# Sequence changes in a minibinder for a Ruminobacter Fido protein

The target is a Fido domain-containing protein from Ruminobacter.

Target sequence: MKYLLSVNELIGLNKFLCGSDEVEIRDYNILEKIVQSCSKLDDSDKYYTSMAAIILYSILREHPFVYNNRETALLATCATMLMNGCSIHASDSELLAEARRIELGELTREEVRKWIFDHYRVHAFTVIEAEKRQKESHDESLFGHLPHKVWAIP

Starting binder sequence: GLNLSMLVERGLSLKNVKVVVEALEWFLKIVTYYLIQLKKYIEENKDSEDVEFIKKVYRENMDLKKYIERALVYYRRKLRRQEAAQ

Folding the sequences together gives this model.
């Protein structure tokens, strides 16, 4: 079943990242267009890579929020993939490098979608392969400003 | 990859109780959908060499879901007290 984040859900993720119940939305219409574009995708194979690309590219290029656009884009993209049964199989440093290239205007939306398509995995192999990739990459953390110490113990 | 446990801990460290409650509700939804997908994979791939590993991931995320649910009981009560005091 296709899960699609709403405008309020995107705003909610930004509130979480800002730590505030009141966040300034720089351009609300960008959020509406993101959700509308995702909703119009047909149920073809790998529609979630197209959704992920729309979310990631649009937030990073058009900055709908005043603060934390990069972090919101990455969180929303990764959450969308996870809720649809897959993930982006890349280290945190690889994801940050891709995000920086988008911010600099070095990639088209289609190039972003292709990168995601080349790096997605169904969950079974994703966890094992991601651990291998994380160990092989530099130690840059995707959300390095977040506390990390307690999660390792159930 | 996305570390849900770390995001939950970030949410619990926030000062604004309403934002904590809303974040936990989001993470609960994410974990719940993830568990649905994991269960579907396990049922459809019983003979896969990775299924026992995926069952372990399922149990870990069930534990995380329960942790979020307990945290929500606490923080929803805290929020109600704050709103009653206003």

All structures and effects of sequence changes described here are computed predictions, not measurements.

## Arg10→Met + Tyr33→Phe

Problem: Will Arg10→Met + Tyr33→Phe let the starting binder engage the target more strongly?

Solution: No, it is predicted to bind about as strongly. Methionine gives up the arginine's hydrogen bonds to target His145 and the Leu17 backbone but stays against Phe16. Phenylalanine, like tyrosine, rests on target Tyr3 and Met83. The lost polar groups appear dispensable, and the starting sequence remains the working design.

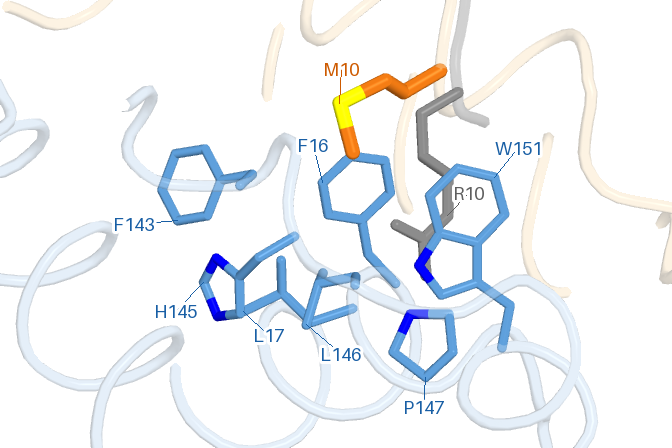
Binder Arg10→Met, with the old side chain gray, the new one orange and target residues, including Phe16, Leu17 and His145, blue. Each close-up shows one of several predicted models, with close polar atoms joined by dashes; only those that persist from model to model count as bonds in the text.

## Ile30→Lys + Asp50→Val

Problem: Is the Ile30→Lys + Asp50→Val candidate worth synthesizing for tighter binding?

Solution: No, it is predicted to bind far worse, and no reliable complex emerges. Binder Ile30 lies against target Met83, while binder Asp50 only grazes target Ala124 and Phe125. A charge on the nonpolar Met83 surface is the likelier problem, though this pair cannot separate the two changes.

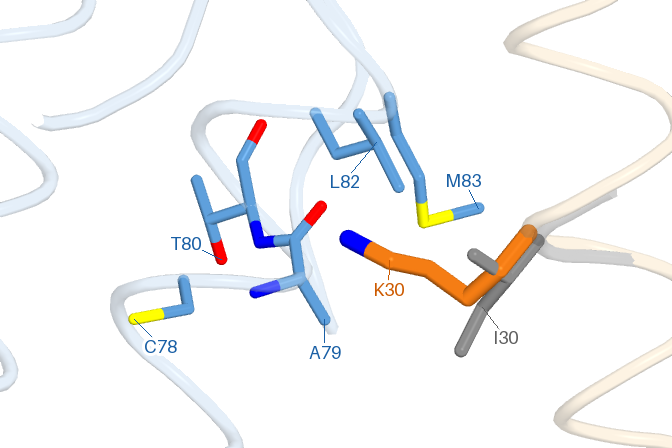
Binder Ile30→Lys laid onto the working design's pose, near target Ala79, Leu82 and Met83.

## Leu7→Met + Asn16→Tyr

Problem: Is the effect of Leu7→Met + Asn16→Tyr on affinity positive, negative or null?

Solution: Strongly negative in the prediction, with the binder's placement uncertain. Binder Leu7 sits against target Phe16, and Asn16, in a binder loop, brushes target Gly19 and Asp21. Methionine may fit the aromatic ring less well, or tyrosine may crowd the target loop.

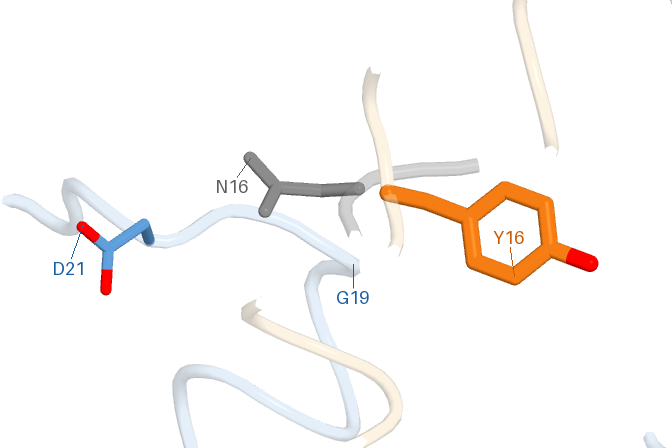
Binder Asn16→Tyr superimposed on the working design's pose, beside target Gly19 and Asp21.

## Leu4→Glu + Gly11→Asp

Problem: What about Leu4→Glu + Gly11→Asp for the binder? Is it worth it?

Solution: Probably not; binding is predicted to fall sharply, leaving no dependable pose. Binder Leu4 meets target Leu82, and binder Gly11 lies just within reach of target Phe16. Both changes bring acids to hydrophobic surfaces, where shedding water from a charge is probably costly.

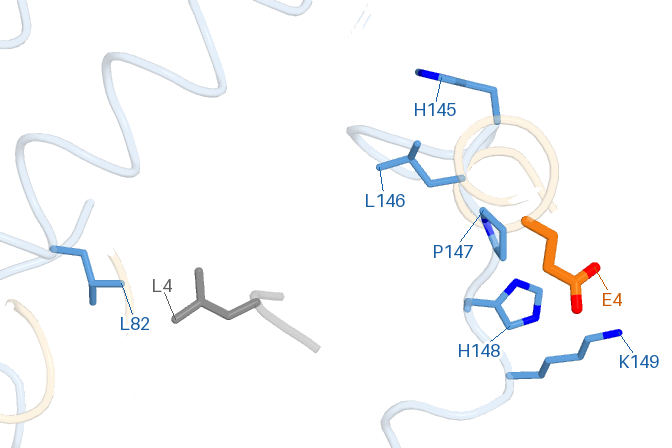
Binder Leu4→Glu laid onto the working design's pose, with target Leu82 and His145 through Lys149.

## Gly11→Leu + Trp26→Tyr

Problem: Does the Gly11→Leu + Trp26→Tyr candidate lose affinity for the target?

Solution: Yes, a large loss is predicted. Leucine presses on target Phe16, while tyrosine keeps the tryptophan's contact with target Glu9 and adds Gly12. The pose shifts: binder Lys18 loses its salt bridge to target Asp21, although binder Glu22 gains one to target Lys15. Leucine may be too bulky for the glycine's place, but either change could be responsible.

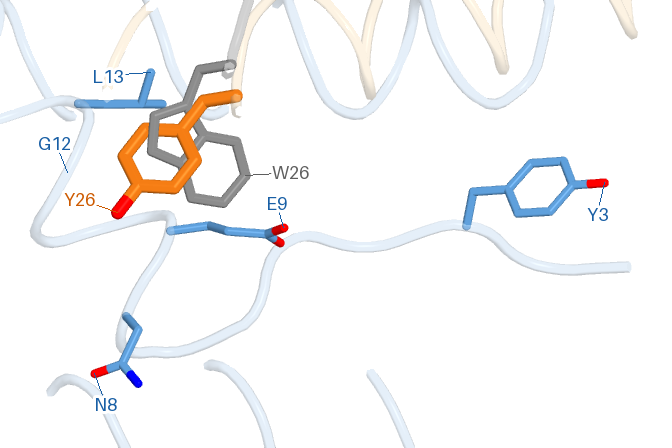
Binder Trp26→Tyr among target Tyr3, Glu9, Gly12 and Leu13.

## Met6→Thr

Problem: Will Met6→Thr give the binder a stronger hold on the target?

Solution: No, the predicted hold is about the same. In the binder's first helix, methionine only skims target Leu146, and threonine makes fuller contact with it. That contact seems to count for little, and the working design is unchanged.

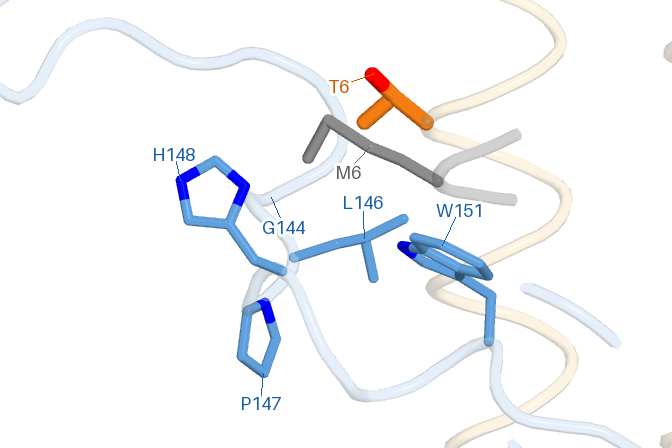
Binder Met6→Thr near target Leu146, Pro147 and Trp151.

## Glu9→Arg + Asn16→Thr

Problem: If the goal is tighter binding, is Glu9→Arg + Asn16→Thr worth making?

Solution: No, far weaker binding is expected, with no trustworthy pose. Binder Glu9 has only a glancing contact with target Val150, as binder Asn16 does with target Gly19 and Asp21. These light contacts do not explain so large a loss.

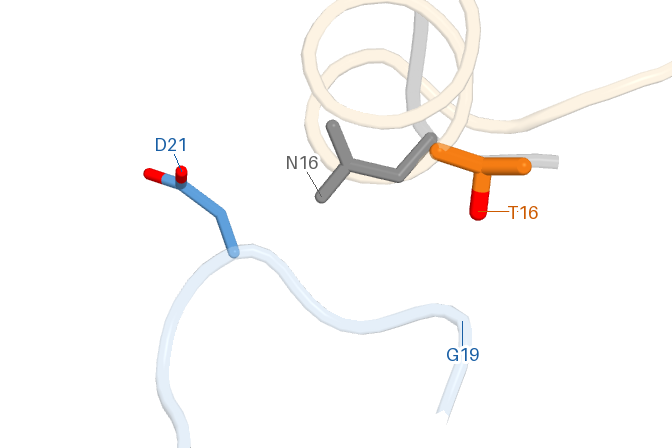
Binder Asn16→Thr overlaid on the working design's pose, next to target Gly19 and Asp21.

## Ala23→Leu

Problem: Is the effect of Ala23→Leu on affinity positive, negative or null?

Solution: Negative, by a wide predicted margin, and the binder has no clear placement. Ala23, in the binder's second helix, sits directly against target Phe16. Leucine is also nonpolar, so size is the likely trouble: there seems to be room for a methyl group and little more.

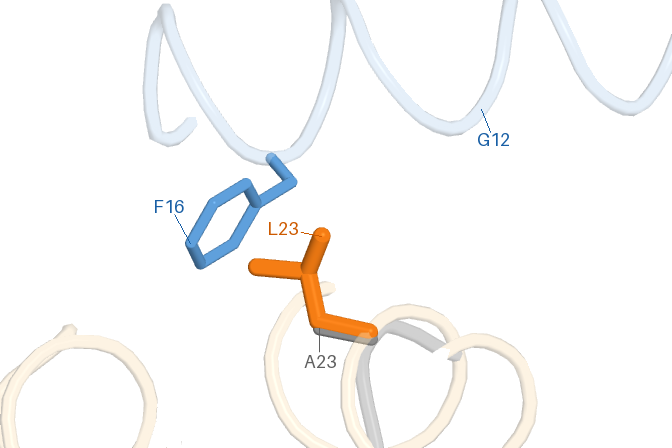
Binder Ala23→Leu laid onto the working design's pose, with target Gly12 and Phe16.

## Met6→His + Asp50→Tyr

Problem: Would Met6→His + Asp50→Tyr be worthwhile?

Solution: Probably not; binding is predicted to drop steeply. Binder Met6 lightly touches target Leu146, and binder Asp50 does the same to target Ala124 and Phe125. The candidate takes a different pose, in which neither new side chain holds a consistent contact. Losing such marginal contacts hardly accounts for the result.

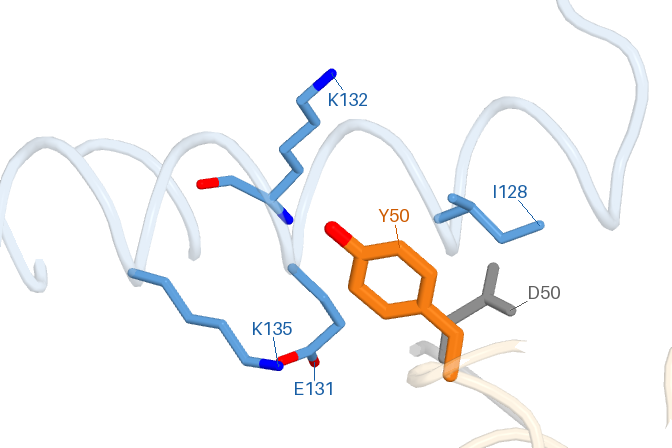
Binder Asp50→Tyr, with the old binder laid onto the new pose, near target Ile128, Glu131, Lys132 and Lys135.

## Trp26→Lys + Phe53→Thr

Problem: Does Trp26→Lys + Phe53→Thr cost the binder affinity?

Solution: Yes, predicted affinity falls greatly and the pose becomes unreliable. Binder Trp26 leans on target Glu9, and binder Phe53, in the third helix, covers target Val127 and Ile128. Lysine could in principle pair with the glutamate, but removing two aromatic surfaces plausibly outweighs any such attraction.

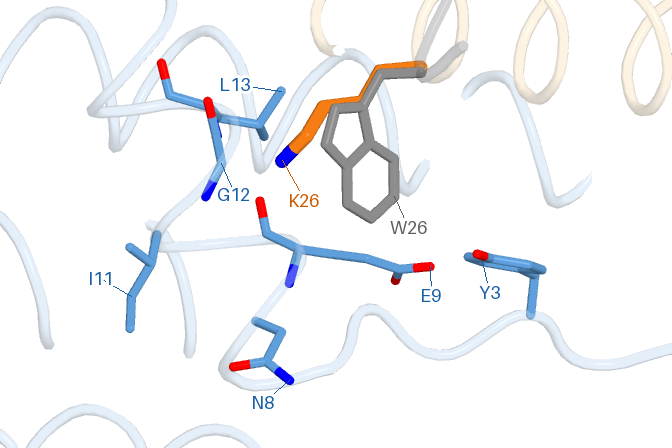
Binder Trp26→Lys superimposed on the working design's pose, near target Tyr3, Glu9 and Leu13.

## Ser5→Ala + Leu38→Arg

Problem: Will Ser5→Ala + Leu38→Arg let the binder engage more strongly?

Solution: No, far less strongly by prediction, with no convincing complex. Binder Ser5 contacts target Trp151, and binder Leu38 just reaches target His123. Arginine might disturb the packing of the binder's own helices, but the interface contacts leave the cause open.

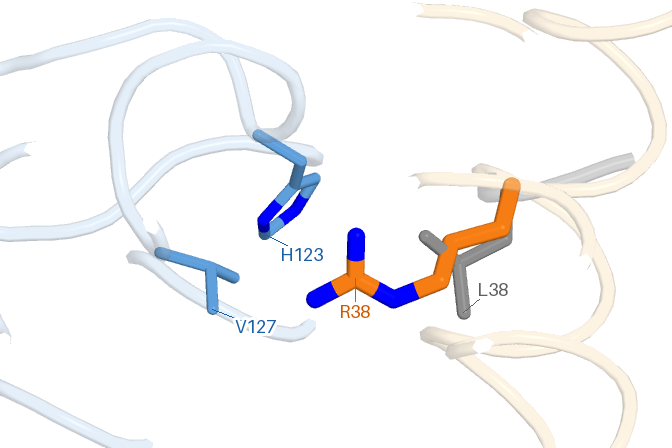
Binder Leu38→Arg overlaid on the working design's pose, with target His123 and Val127.

## Ile30→Glu

Problem: Is Ile30→Glu worth synthesizing to tighten binding?

Solution: No, it is expected to bind far worse and cannot be placed with confidence. This single change puts an acid where binder Ile30 meets target Met83. Together with the earlier lysine candidate, it suggests that this site needs a hydrophobic side chain and suits neither charge.

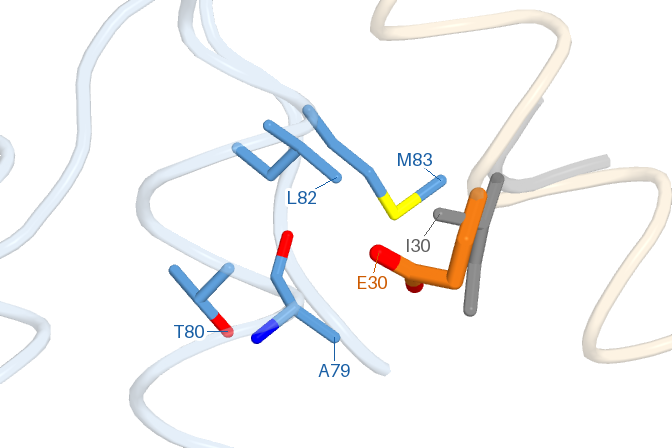
Binder Ile30→Glu laid onto the working design's pose, beside target Ala79, Leu82 and Met83.

## Gly11→Ala + Glu22→Ile

Problem: Is the effect of Gly11→Ala + Glu22→Ile on affinity positive, negative or null?

Solution: Positive in the prediction, and both changes enter the working design. Alanine settles against target Phe16, which glycine scarcely reaches. Isoleucine removes a negative charge close to target Asp21 and rests on target Gly12. Elsewhere, binder Tyr34 and Gln37 gain hydrogen bonds to target His123 and the Met83 backbone, respectively. Closer packing and relief of repulsion may both help, but neither change is tested alone.

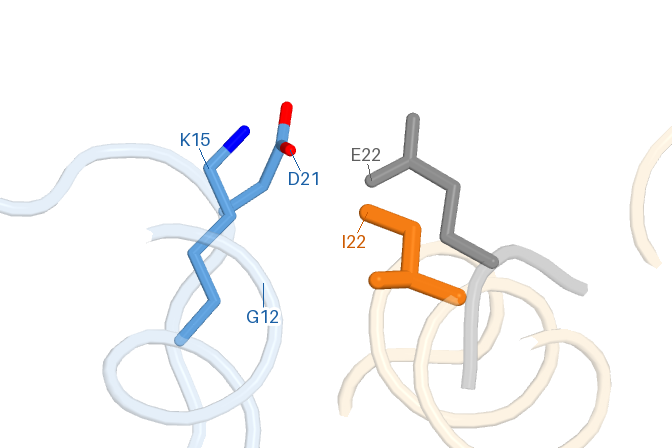
Binder Glu22→Ile with target Gly12, Lys15 and Asp21.

## Met6→Asn + Tyr74→Met

Problem: How about adding Met6→Asn + Tyr74→Met? Is it worth it?

Solution: Not for binding; little difference is expected. The pose shifts, but neither binder position keeps a regular contact with the target before or after, which fits a neutral result. Neither change is kept.

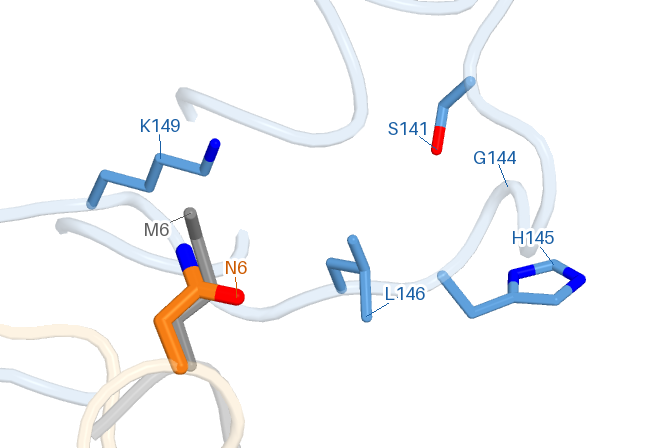
Binder Met6→Asn with target Gly144, His145 and Leu146.

## Glu9→Leu + Tyr41→Leu

Problem: Does the Glu9→Leu + Tyr41→Leu candidate lose affinity?

Solution: Yes, the computed loss is large and the pose doubtful. Binder Glu9 has no lasting target contact in the working design, whereas binder Tyr41 lies against target Ala124. Losing that ring is the more obvious explanation, though the glutamate could matter indirectly.

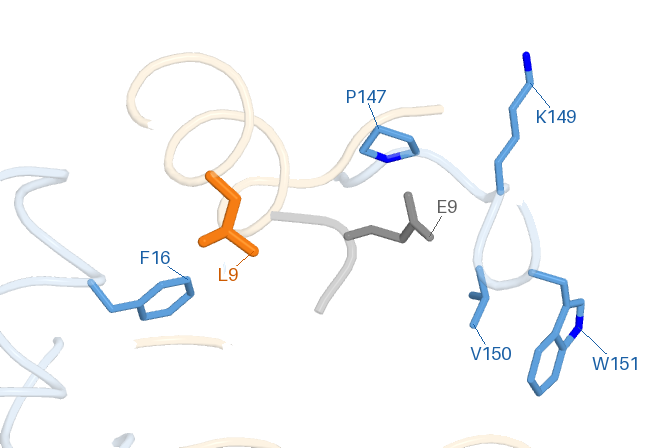
Binder Glu9→Leu superimposed on the working design's pose, with target Phe16, Val150 and Trp151.

## Trp26→Met

Problem: Will Trp26→Met let the binder engage the target more strongly?

Solution: Yes, stronger binding is predicted, and the change joins the working design. Beforehand, binder Trp26 touches target Tyr3, Leu5, Glu9, Leu13 and Met83; methionine lies along target Glu9, Gly12 and Leu13. The pose shifts, and binder Lys29 trades its hydrogen bond with target Tyr3 for one to the target's Leu4 backbone. Binder Asn16 also gains a hydrogen bond to target Asp21. A slim, flexible, nonpolar chain may fit this target helix better than a rigid ring.

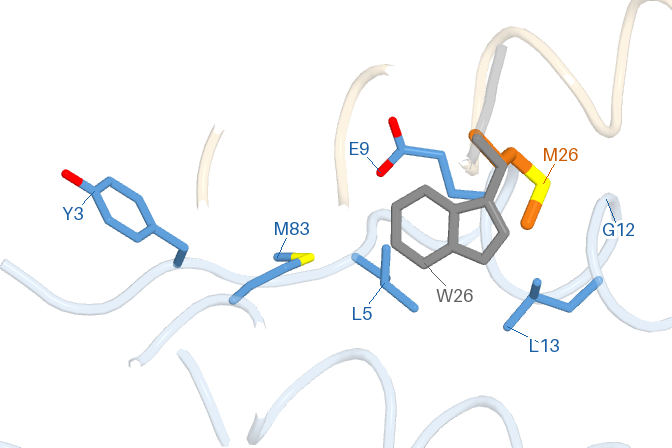
Binder Trp26→Met among target Tyr3, Leu5, Glu9, Gly12, Leu13 and Met83.

## Gln37→Thr + Phe53→His

Problem: Is Gln37→Thr + Phe53→His worth making for tighter binding?

Solution: Probably not; predicted binding looks unchanged. Threonine stays against target Asn84 and Gly85 but lacks the glutamine's hydrogen bond to the Met83 backbone. Histidine contacts target Val127, where phenylalanine contacts Ile128. Both binder positions seem to allow some variety, and neither change is carried forward.

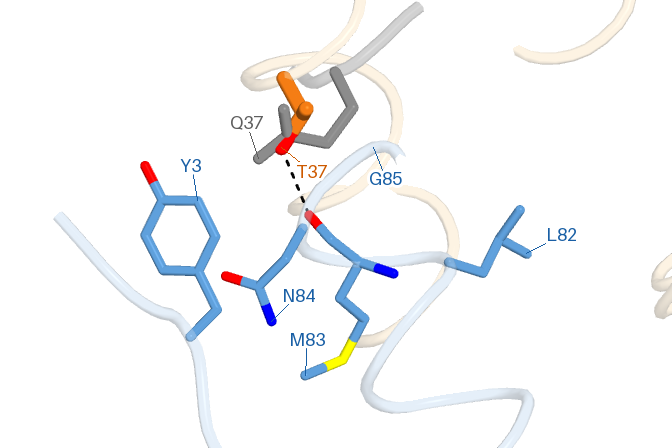
Binder Gln37→Thr beside target Met83, Asn84 and Gly85.

## The final design and what the predictions favor

The best design of the series carries Gly11→Ala + Glu22→Ile + Trp26→Met. It is predicted to bind far better than the start, and its interface is modelled with confidence.

Final binder sequence: GLNLSMLVERALSLKNVKVVVIALEMFLKIVTYYLIQLKKYIEENKDSEDVEFIKKVYRENMDLKKYIERALVYYRRKLRRQEAAQ

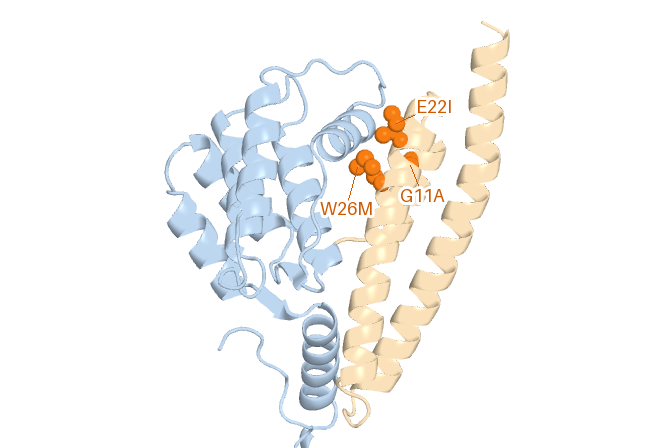
The whole final complex, with the target pale blue, the binder pale orange and the side chains that differ from the start as orange spheres.

The predictions favor nonpolar cover for two target patches. Target Phe16 is surrounded by binder Leu7, Arg10, Ala11, Leu14, Ala23 and Phe27, with small side chains preferred at 23 and probably at 11. Target Ala79, Leu82 and Met83 meet binder Leu2, Leu4, Ile30, Tyr33 and Tyr34, and position 30 shows the clearest need for a hydrophobic residue. Along the target helix around Gly12, the favored binder residues are flexible methionine at 26 and uncharged isoleucine at 22.

Polar contacts border these patches: binder Asn16 and Lys18 engage target Asp21, binder Lys29 pairs with target Glu9, and binder Tyr34 hydrogen-bonds to target His123. Binder Tyr41, against target Ala124, also looks worth keeping, while binder positions 6, 10, 33, 37 and 53 tolerate some substitutions. The predictions argue against bulk at binder position 23 and charge at 30. Less certainly, since the evidence comes from paired changes, they also disfavor acids at 4, 11 and 22.